Designing a minibinder for archaeal prefoldin subunit beta

A phenylalanine on a short strand, near loops and long helices, is the landmark of this site on archaeal prefoldin subunit beta.

Target sequence: MDASTQLQETVQELQLIAQQAGSISNQIREMENTLILLGTHQDGNSLFKQSGGILVQVDDKVALVEELKEGLEKFQSHVQHLVEREKELRDLYETLVKKLEVSK

Starting binder, 66 residues: MSEEERRKAIKERIEKILKEAKAKGEEELEKAMDEVAKELDPDFNVLVIINGNEVKVVPQDFKLLQ

Predicted complex (target, then binder):
């Protein structure tokens, strides 16, 4: 595979990573916003979750918050891996650009 | 329309429906909750947070794309 083809593939993967990072970052923001809403939610007010096509009252808000925090940590870790992959691809991009400049 | 835009539109519509029903009273809110549940997508699980006069509908299932 020549350097020009490798450069095209590198750019395509960078675009995919940007789309993935954008989607996951949006979900992280939603998770963080939900945690804020749950943190200000007064116990006398209603809280419902979807279960099997119906909305049922949440009995254990503490457990719900802990589950959401665990999910948030997973998503944050995944974004960190995407950032690391992005750095690798940007380094490869620069290498391939140098190869093309030298080879005419 | 992207799936994200579709889910946002559905979320906002449900929030408006439930907010209007809550303003009318608990019986109307209960009826609205039942009707809204029938319209919910199996792959779009939500949490309904009612705090005073505010109603927020947020996703409770999150998906990594890989």
């Amino acid at each position: 595979m020549d350097a020009s083809t490798q450069l095209q593939e590198t750019v395509q993967e960078l675009q995919l990573i940007a789309q993935q990072a954008g989607s996951i970052s949006n979900q992280i923001r939603e998770m963080e916003n939900t945690l804020i809403l749950l943190g200000t939610h007064q116990d006398g007010n209603s809280l419902f979750k979807q279960s099997g096509g119906i909305l049922v009252q949440v009995d254990d808000k503490v457990a719900l918050v802990e589950e959401l925090k665990e999910g948030l940590e997973k998503f944050q870790s995944h974004v960190q891996h995407l950032v690391e992959r992005e750095k690798e691809l940007r380094d490869l991009y620069e290498t391939l650009v140098k190869k093309l400049e030298v080879s005419k | 329309m992207s799936e994200e835009e579709r889910r946002k539109a559905i979320k906002e519509r449900i929030e408006k429906i439930l907010k209007e029903a809550k303003a009318k009273g608990e019986e109307e809110l209960e009826k609205a909750m039942d009707e809204v549940a029938k319209e919910l997508d199996p792959d779009f699980n939500v949490l309904v947070i009612i705090n005073g006069n505010e109603v927020k509908v947020v996703p409770q299932d999150f998906k990594l794309l890989q």

All structures and binding outcomes here are computer predictions, not measurements. Each variant is made from the best design so far, the incumbent, which stays in place until something beats it. Mutations are always in the binder, and they come in pairs, so their individual effects can only be inferred.

What's the verdict on Leu40Phe with Asp41Gln? Prediction: unfavourable, with weaker binding. In this binder loop, Leu40 rests against the target's Gln50 and Leu55, and Asp41 makes a backbone hydrogen bond to Gln50. Phe40 finds no lasting contact, and Gln41 only grazes the target. The larger side chains may fit the loop poorly.

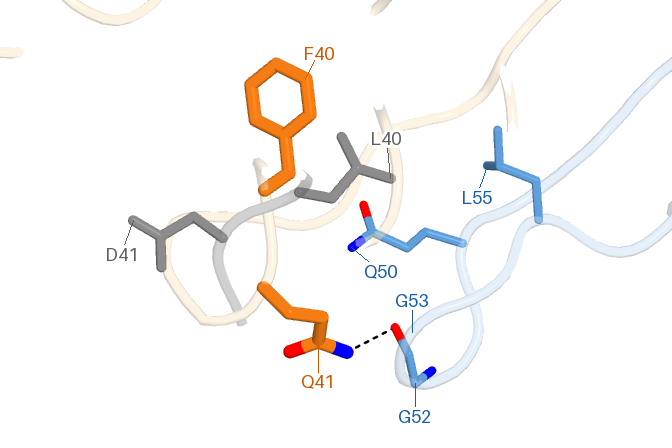
Leu40Phe and Asp41Gln near target Gln50 and Leu55, with old side chains gray, new ones orange and target residues blue. Throughout, dashed lines are the polar contacts of just the one model drawn; the text counts only contacts that most of the models share.

Imagine a variant that differs only by Val58His and Leu65Thr. How would its affinity compare? Prediction: much lower. Val58, on the binder's second strand, lies against target Thr34, while Leu65 in the tail just brushes target Gln20 and Ser23. The variant cannot be placed reliably on the target. Both mutations add polarity, and Val58 has more contact to lose.

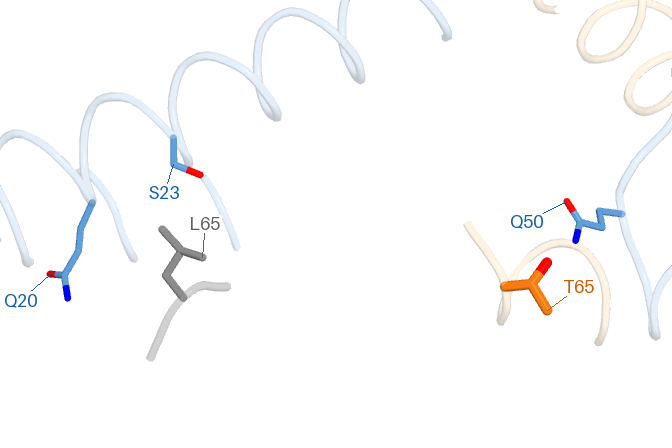
Leu65Thr near target Gln20, Ser23 and Gln50, with the variant laid onto the earlier pose.

Is Met33Leu with Lys63Glu likely to hurt the interaction? Prediction: no, it should help. On the binder's second helix, Leu33 keeps methionine's contact with target Phe48 but gives up Leu55. In the tail, Glu63 keeps the backbone hydrogen bond to target Gln27. These contacts do not explain the gain. The variant becomes the incumbent.

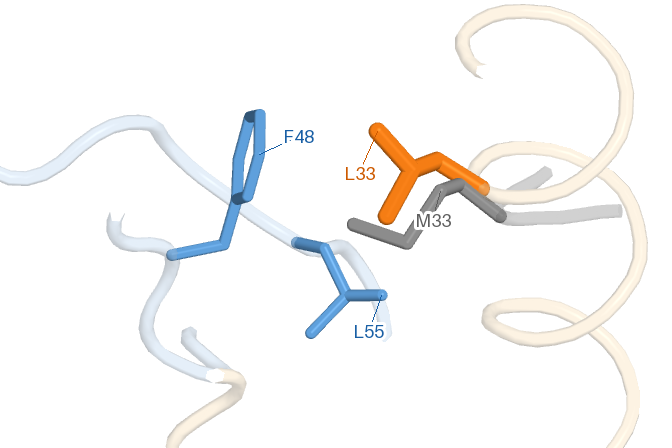
Met33Leu beside target Phe48 and Leu55.

Does the Val46Ser and Leu47Phe variant improve binding? Prediction: no, it declines sharply. Both positions lie on the binder's first strand, which pairs with the target's. Val46 bonds backbone to backbone with target Gln50, and Leu47 nestles against the target's Leu47, Lys49 and Leu64. No dependable binding arrangement emerges. Serine favours strands less than valine does, and phenylalanine may crowd the pairing.

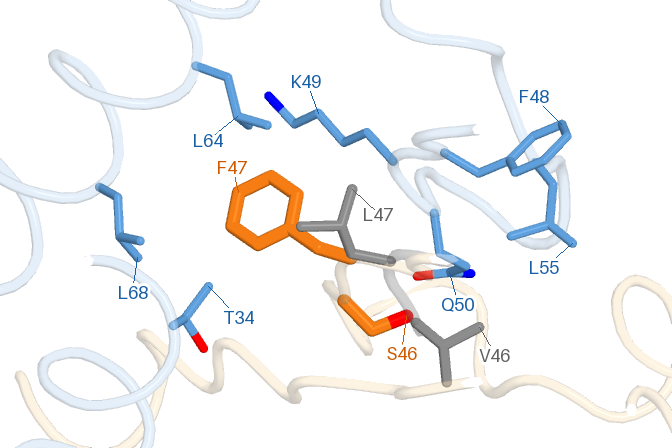
Val46Ser and Leu47Phe near target Phe48, Lys49, Gln50 and Leu64.

How do Ile50His and Val58Ser fare? Prediction: binding is much weaker. Ile50, on the first strand, makes backbone hydrogen bonds to target His41 and Ser46 and leans on Phe48, while Val58 covers target Thr34. The variant's position on the target is again uncertain. Trading branched hydrophobic residues for polar ones probably costs both packing and strand stability.

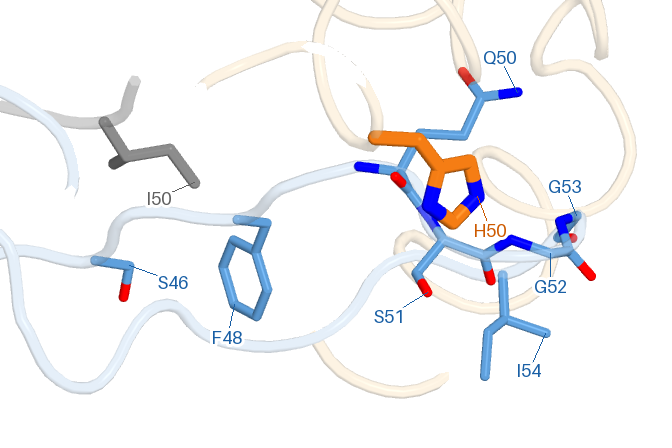
Ile50His near target Ser46 and Phe48, with the variant laid onto the earlier pose.

Suppose the tail carries Phe62Met and Glu63Asp. How would affinity compare? Prediction: lower. Phe62 spans the target's helices, touching Gln27, Glu30, Met31, Leu68 and Phe75. Methionine keeps the hydrophobic partners but loses Gln27 and Glu30, and Asp63 loses the backbone bond to Gln27. A flexible chain seems to cover this patch less fully than a flat ring.

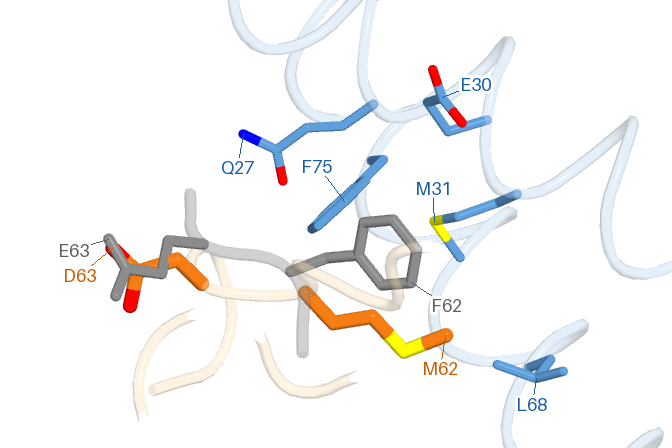
Phe62Met and Glu63Asp among target Gln27, Glu30, Met31, Leu68 and Phe75.

Would Ile49Leu with Glu63Gln harm the interaction? Prediction: yes, severely. From the first strand, Ile49 fits among the target's Leu37, Leu38, His41 and Leu47. Leucine, branched farther from the backbone, loses His41, and Gln63 loses the bond to target Gln27. The binder's Asn45 and Asn51 also let go of target Gln50 and Thr40, respectively, so these conservative mutations seem to loosen a wide area.

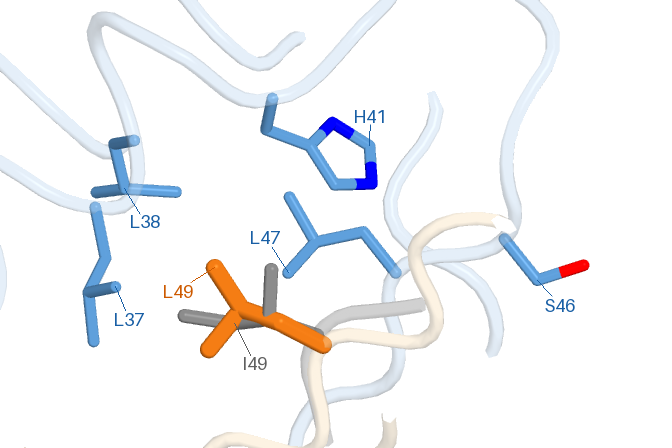
Ile49Leu beside target Leu37, Leu38, His41 and Leu47.

Do Asn45Ala and Phe62Met improve on the incumbent? Prediction: no, binding falls steeply. The binder's Asn45, just before the first strand, hydrogen-bonds to target Gln50, which alanine's side chain cannot do. Met62 holds no stable contact this time, and the binder's Gln60 and Glu63 lose their hydrogen bonds to the target. Weakening both anchors may let the tail slip.

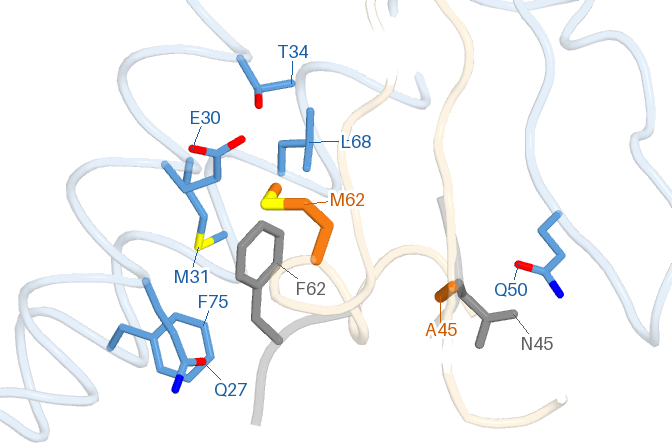
Asn45Ala and Phe62Met with target Gln50, Met31, Leu68 and Phe75.

What's the verdict on Leu64Met with Leu65Phe? Prediction: favourable, with stronger binding. The binder's Leu64 touches target Phe75 and His78, and the longer methionine keeps both while reaching Lys74. Phe65 merely skims His78, where Leu65 had a backbone hydrogen bond. Methionine's reach is thus the likelier source of the gain. This variant is the new incumbent.

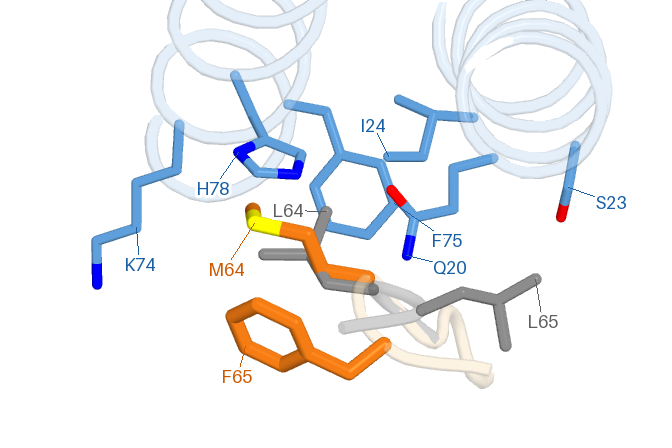
Leu64Met and Leu65Phe near target Lys74, Phe75 and His78.

Picture a variant with Asp41Leu and Asn51Ser. How would its affinity compare? Prediction: far lower. Asn51, at the end of the first strand, hydrogen-bonds to the target's Asn45 and to the backbone of its Thr40 and Gln42. The shorter serine keeps only Asn45. Leu41 loses the backbone bond to target Gln50, and the binder shifts, plausibly because it has lost polar anchors at both ends of the strand.

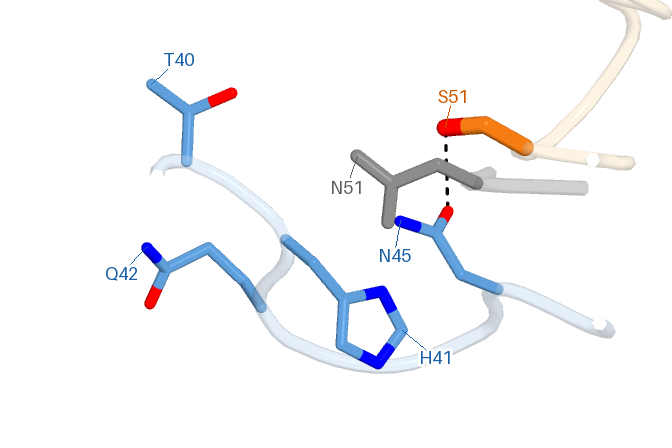
Asn51Ser beside target Thr40, His41, Gln42 and Asn45.

Are Asn51Asp and Met64Ile likely to hurt? Prediction: yes, badly. Aspartate has asparagine's shape but lacks the amide NH2 that can donate hydrogen bonds to backbone carbonyls, and it too keeps only target Asn45. Ile64, shorter and stiffer than methionine, no longer settles on target Lys74, Phe75 or His78.

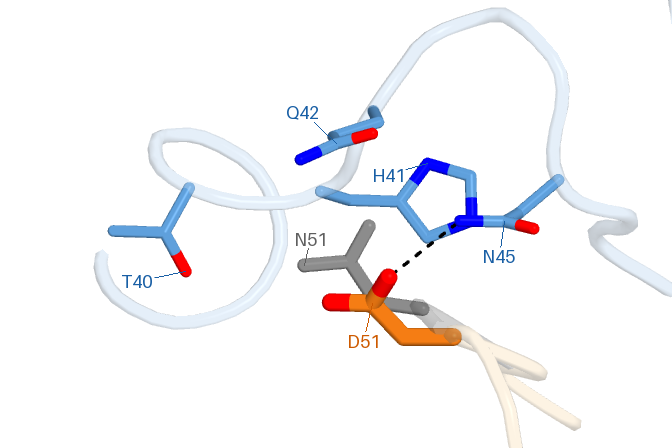
Asn51Asp beside target Thr40, His41, Gln42 and Asn45.

Is binding better with Glu63Met and Phe65Glu? Prediction: no, it is much worse. Met63 trades the backbone bond to target Gln27 for contact with the target's Leu64, Glu67 and Leu68, while Glu65 loses even the light touch on His78. The binder's Met64 comes away from target Lys74 and His78. A new hydrophobic contact may have pulled the tail out of place.

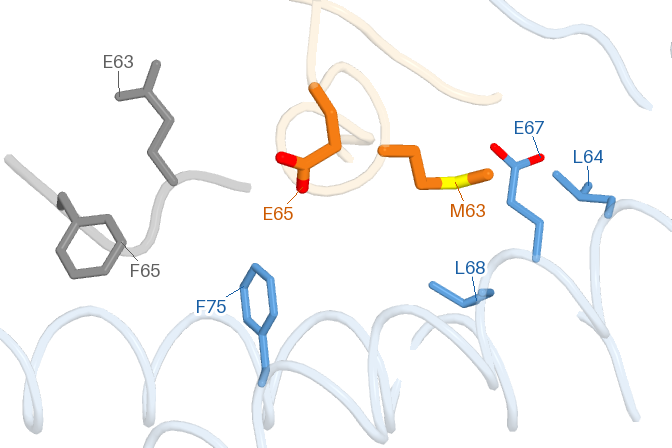
Glu63Met and Phe65Glu with target Leu64, Glu67, Leu68 and Phe75, the old binder laid onto the new pose.

How do Ile49Val and Phe62Tyr turn out? Prediction: binding weakens. Valine, a carbon smaller than isoleucine, keeps target His41 but loses Leu38. Tyr62 stays on target Met31, Leu68 and Phe75 but loses Gln27 and Glu30, perhaps because its hydroxyl changes how the ring sits.

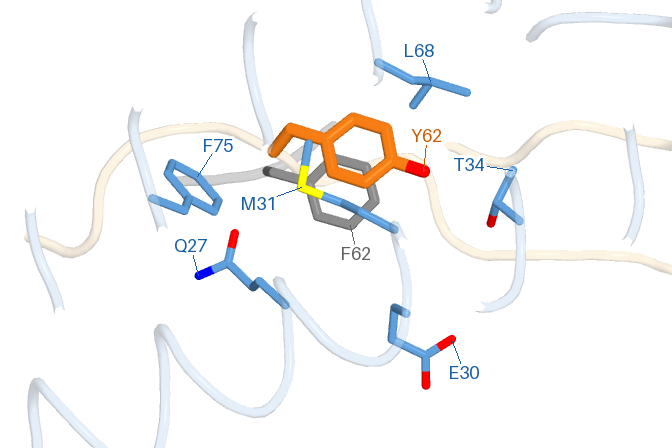
Phe62Tyr among target Gln27, Glu30, Met31, Leu68 and Phe75.

Imagine introducing Asn51Tyr and Pro59Asn. How would affinity compare? Prediction: lower. Tyr51 lies against the target's Leu37, His41 and Asn45 but makes none of asparagine's hydrogen bonds. On the second strand, Asn59 largely gives up proline's contact with target Glu30. The binder moves, and neither the new packing nor a salt bridge from its Lys11 to Glu30 appears to compensate.

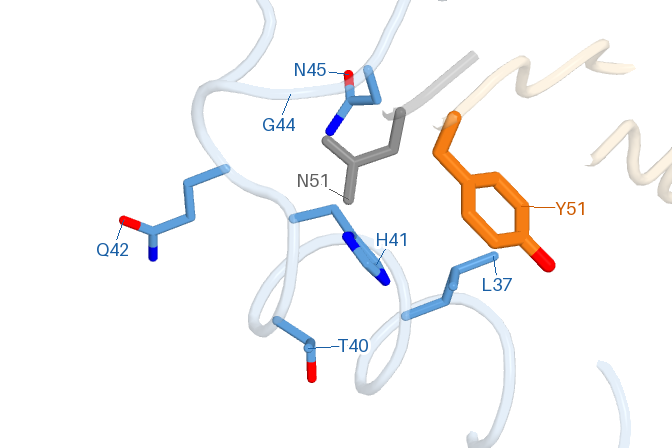
Asn51Tyr near target Leu37, Thr40, His41, Gln42 and Asn45.

Would Leu47Ile with Asn51Thr damage the interaction? Prediction: yes, greatly. Ile47 keeps the target's Leu64 but swaps Lys49 for Leu68. Thr51 touches target Leu37 and loses the hydrogen bonds to the target loop. The binder shifts, its hold on target Gln50 loosens, and its Glu15 approaches target Glu30, where like charges probably repel.

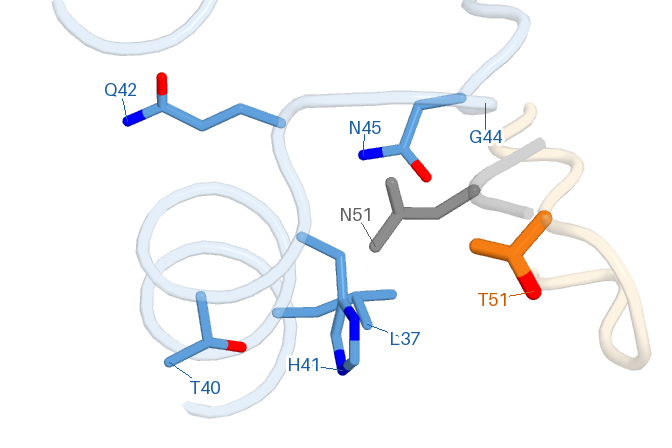
Asn51Thr near target Leu37, Thr40, His41, Gln42 and Asn45.

Does the Lys8Arg and Leu29Phe variant bind better? Prediction: yes, binding improves. Position 8, on the first helix, has no persistent target contact with either residue. On the second helix, Phe29 reaches target Phe48, which Leu29 did not. The binder's Val48 also gains packing against Phe48, and its Leu40 meets target Ile54. The aromatic contact is the likely benefit, though it is not tested alone. This variant takes over as incumbent.

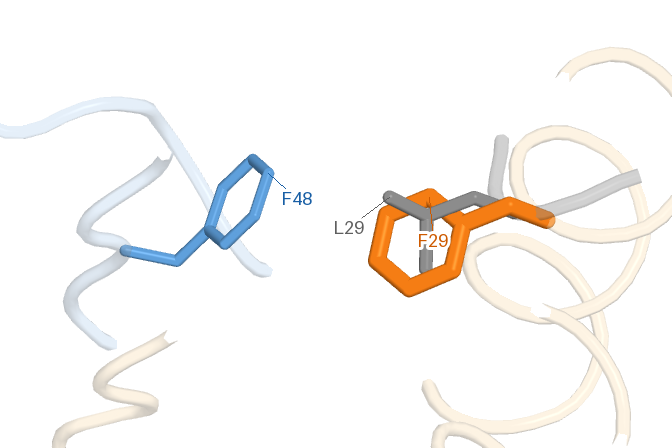
Leu29Phe beside target Phe48.

What's the verdict on Phe44Tyr with Phe62Leu? Prediction: unfavourable, with weaker binding. Loop position 44 only brushes target Gln50 with either ring. Leu62 leaves phenylalanine's whole patch and just grazes target Gly71, while the binder's Met64 loses target Lys74. Removing the ring at 62 is the more plausible cause.

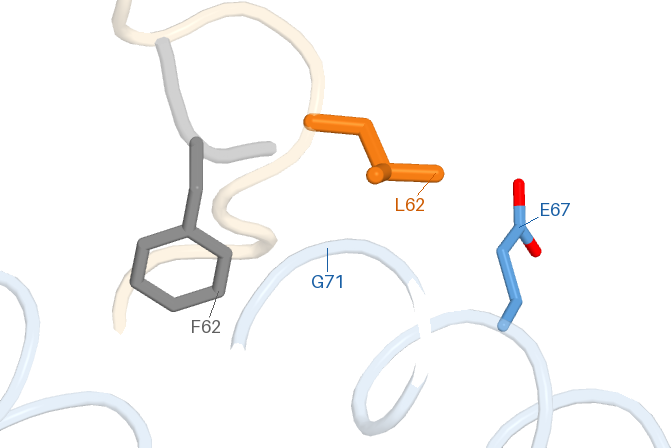
Phe62Leu near target Glu67 and Gly71, with the old binder laid onto the new pose.

The best design overall carries Lys8Arg, Leu29Phe, Met33Leu, Lys63Glu, Leu64Met and Leu65Phe. It is predicted to bind far better than the start, with a confidently modelled interface.

Final sequence: MSEEERRRAIKERIEKILKEAKAKGEEEFEKALDEVAKELDPDFNVLVIINGNEVKVVPQDFEMFQ

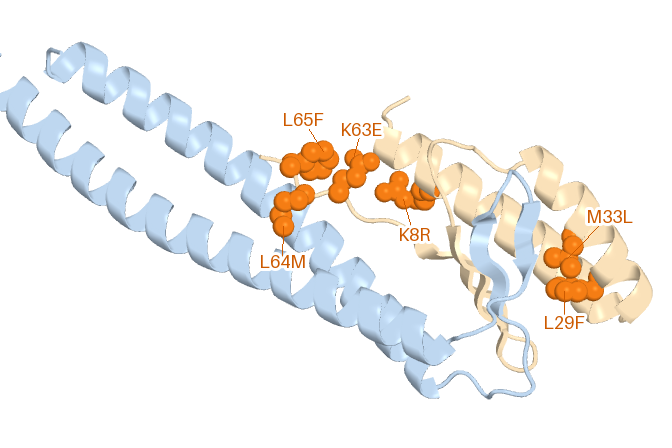
The final complex, with the target pale blue, the binder pale orange and the side chains that differ from the start as orange spheres.

The predictions favour a binder strand that pairs with the target from Ser46 to Gln50, using the aliphatic residues Val46, Leu47, Val48, Ile49 and Ile50. Polar residues secure its ends: the binder's Asp41 and Asn45 hold target Gln50, and its Asn51 amide holds the backbone of target Thr40 and Gln42. Around target Phe48, they favour hydrophobic cover from the binder's Phe29 and Leu33.

Along the target's helices, the predictions favour Val58 against Thr34, the Phe62 ring against Met31, Leu68 and Phe75, Glu63 with its backbone bond to Gln27, and a long, flexible Met64 against Phe75 and His78. Although no mutation is tested alone, they argue against polar residues at binder positions 46, 50 and 58, against reshaping Leu47 or Ile49, and against replacing Asn51 or Phe62, even with close relatives.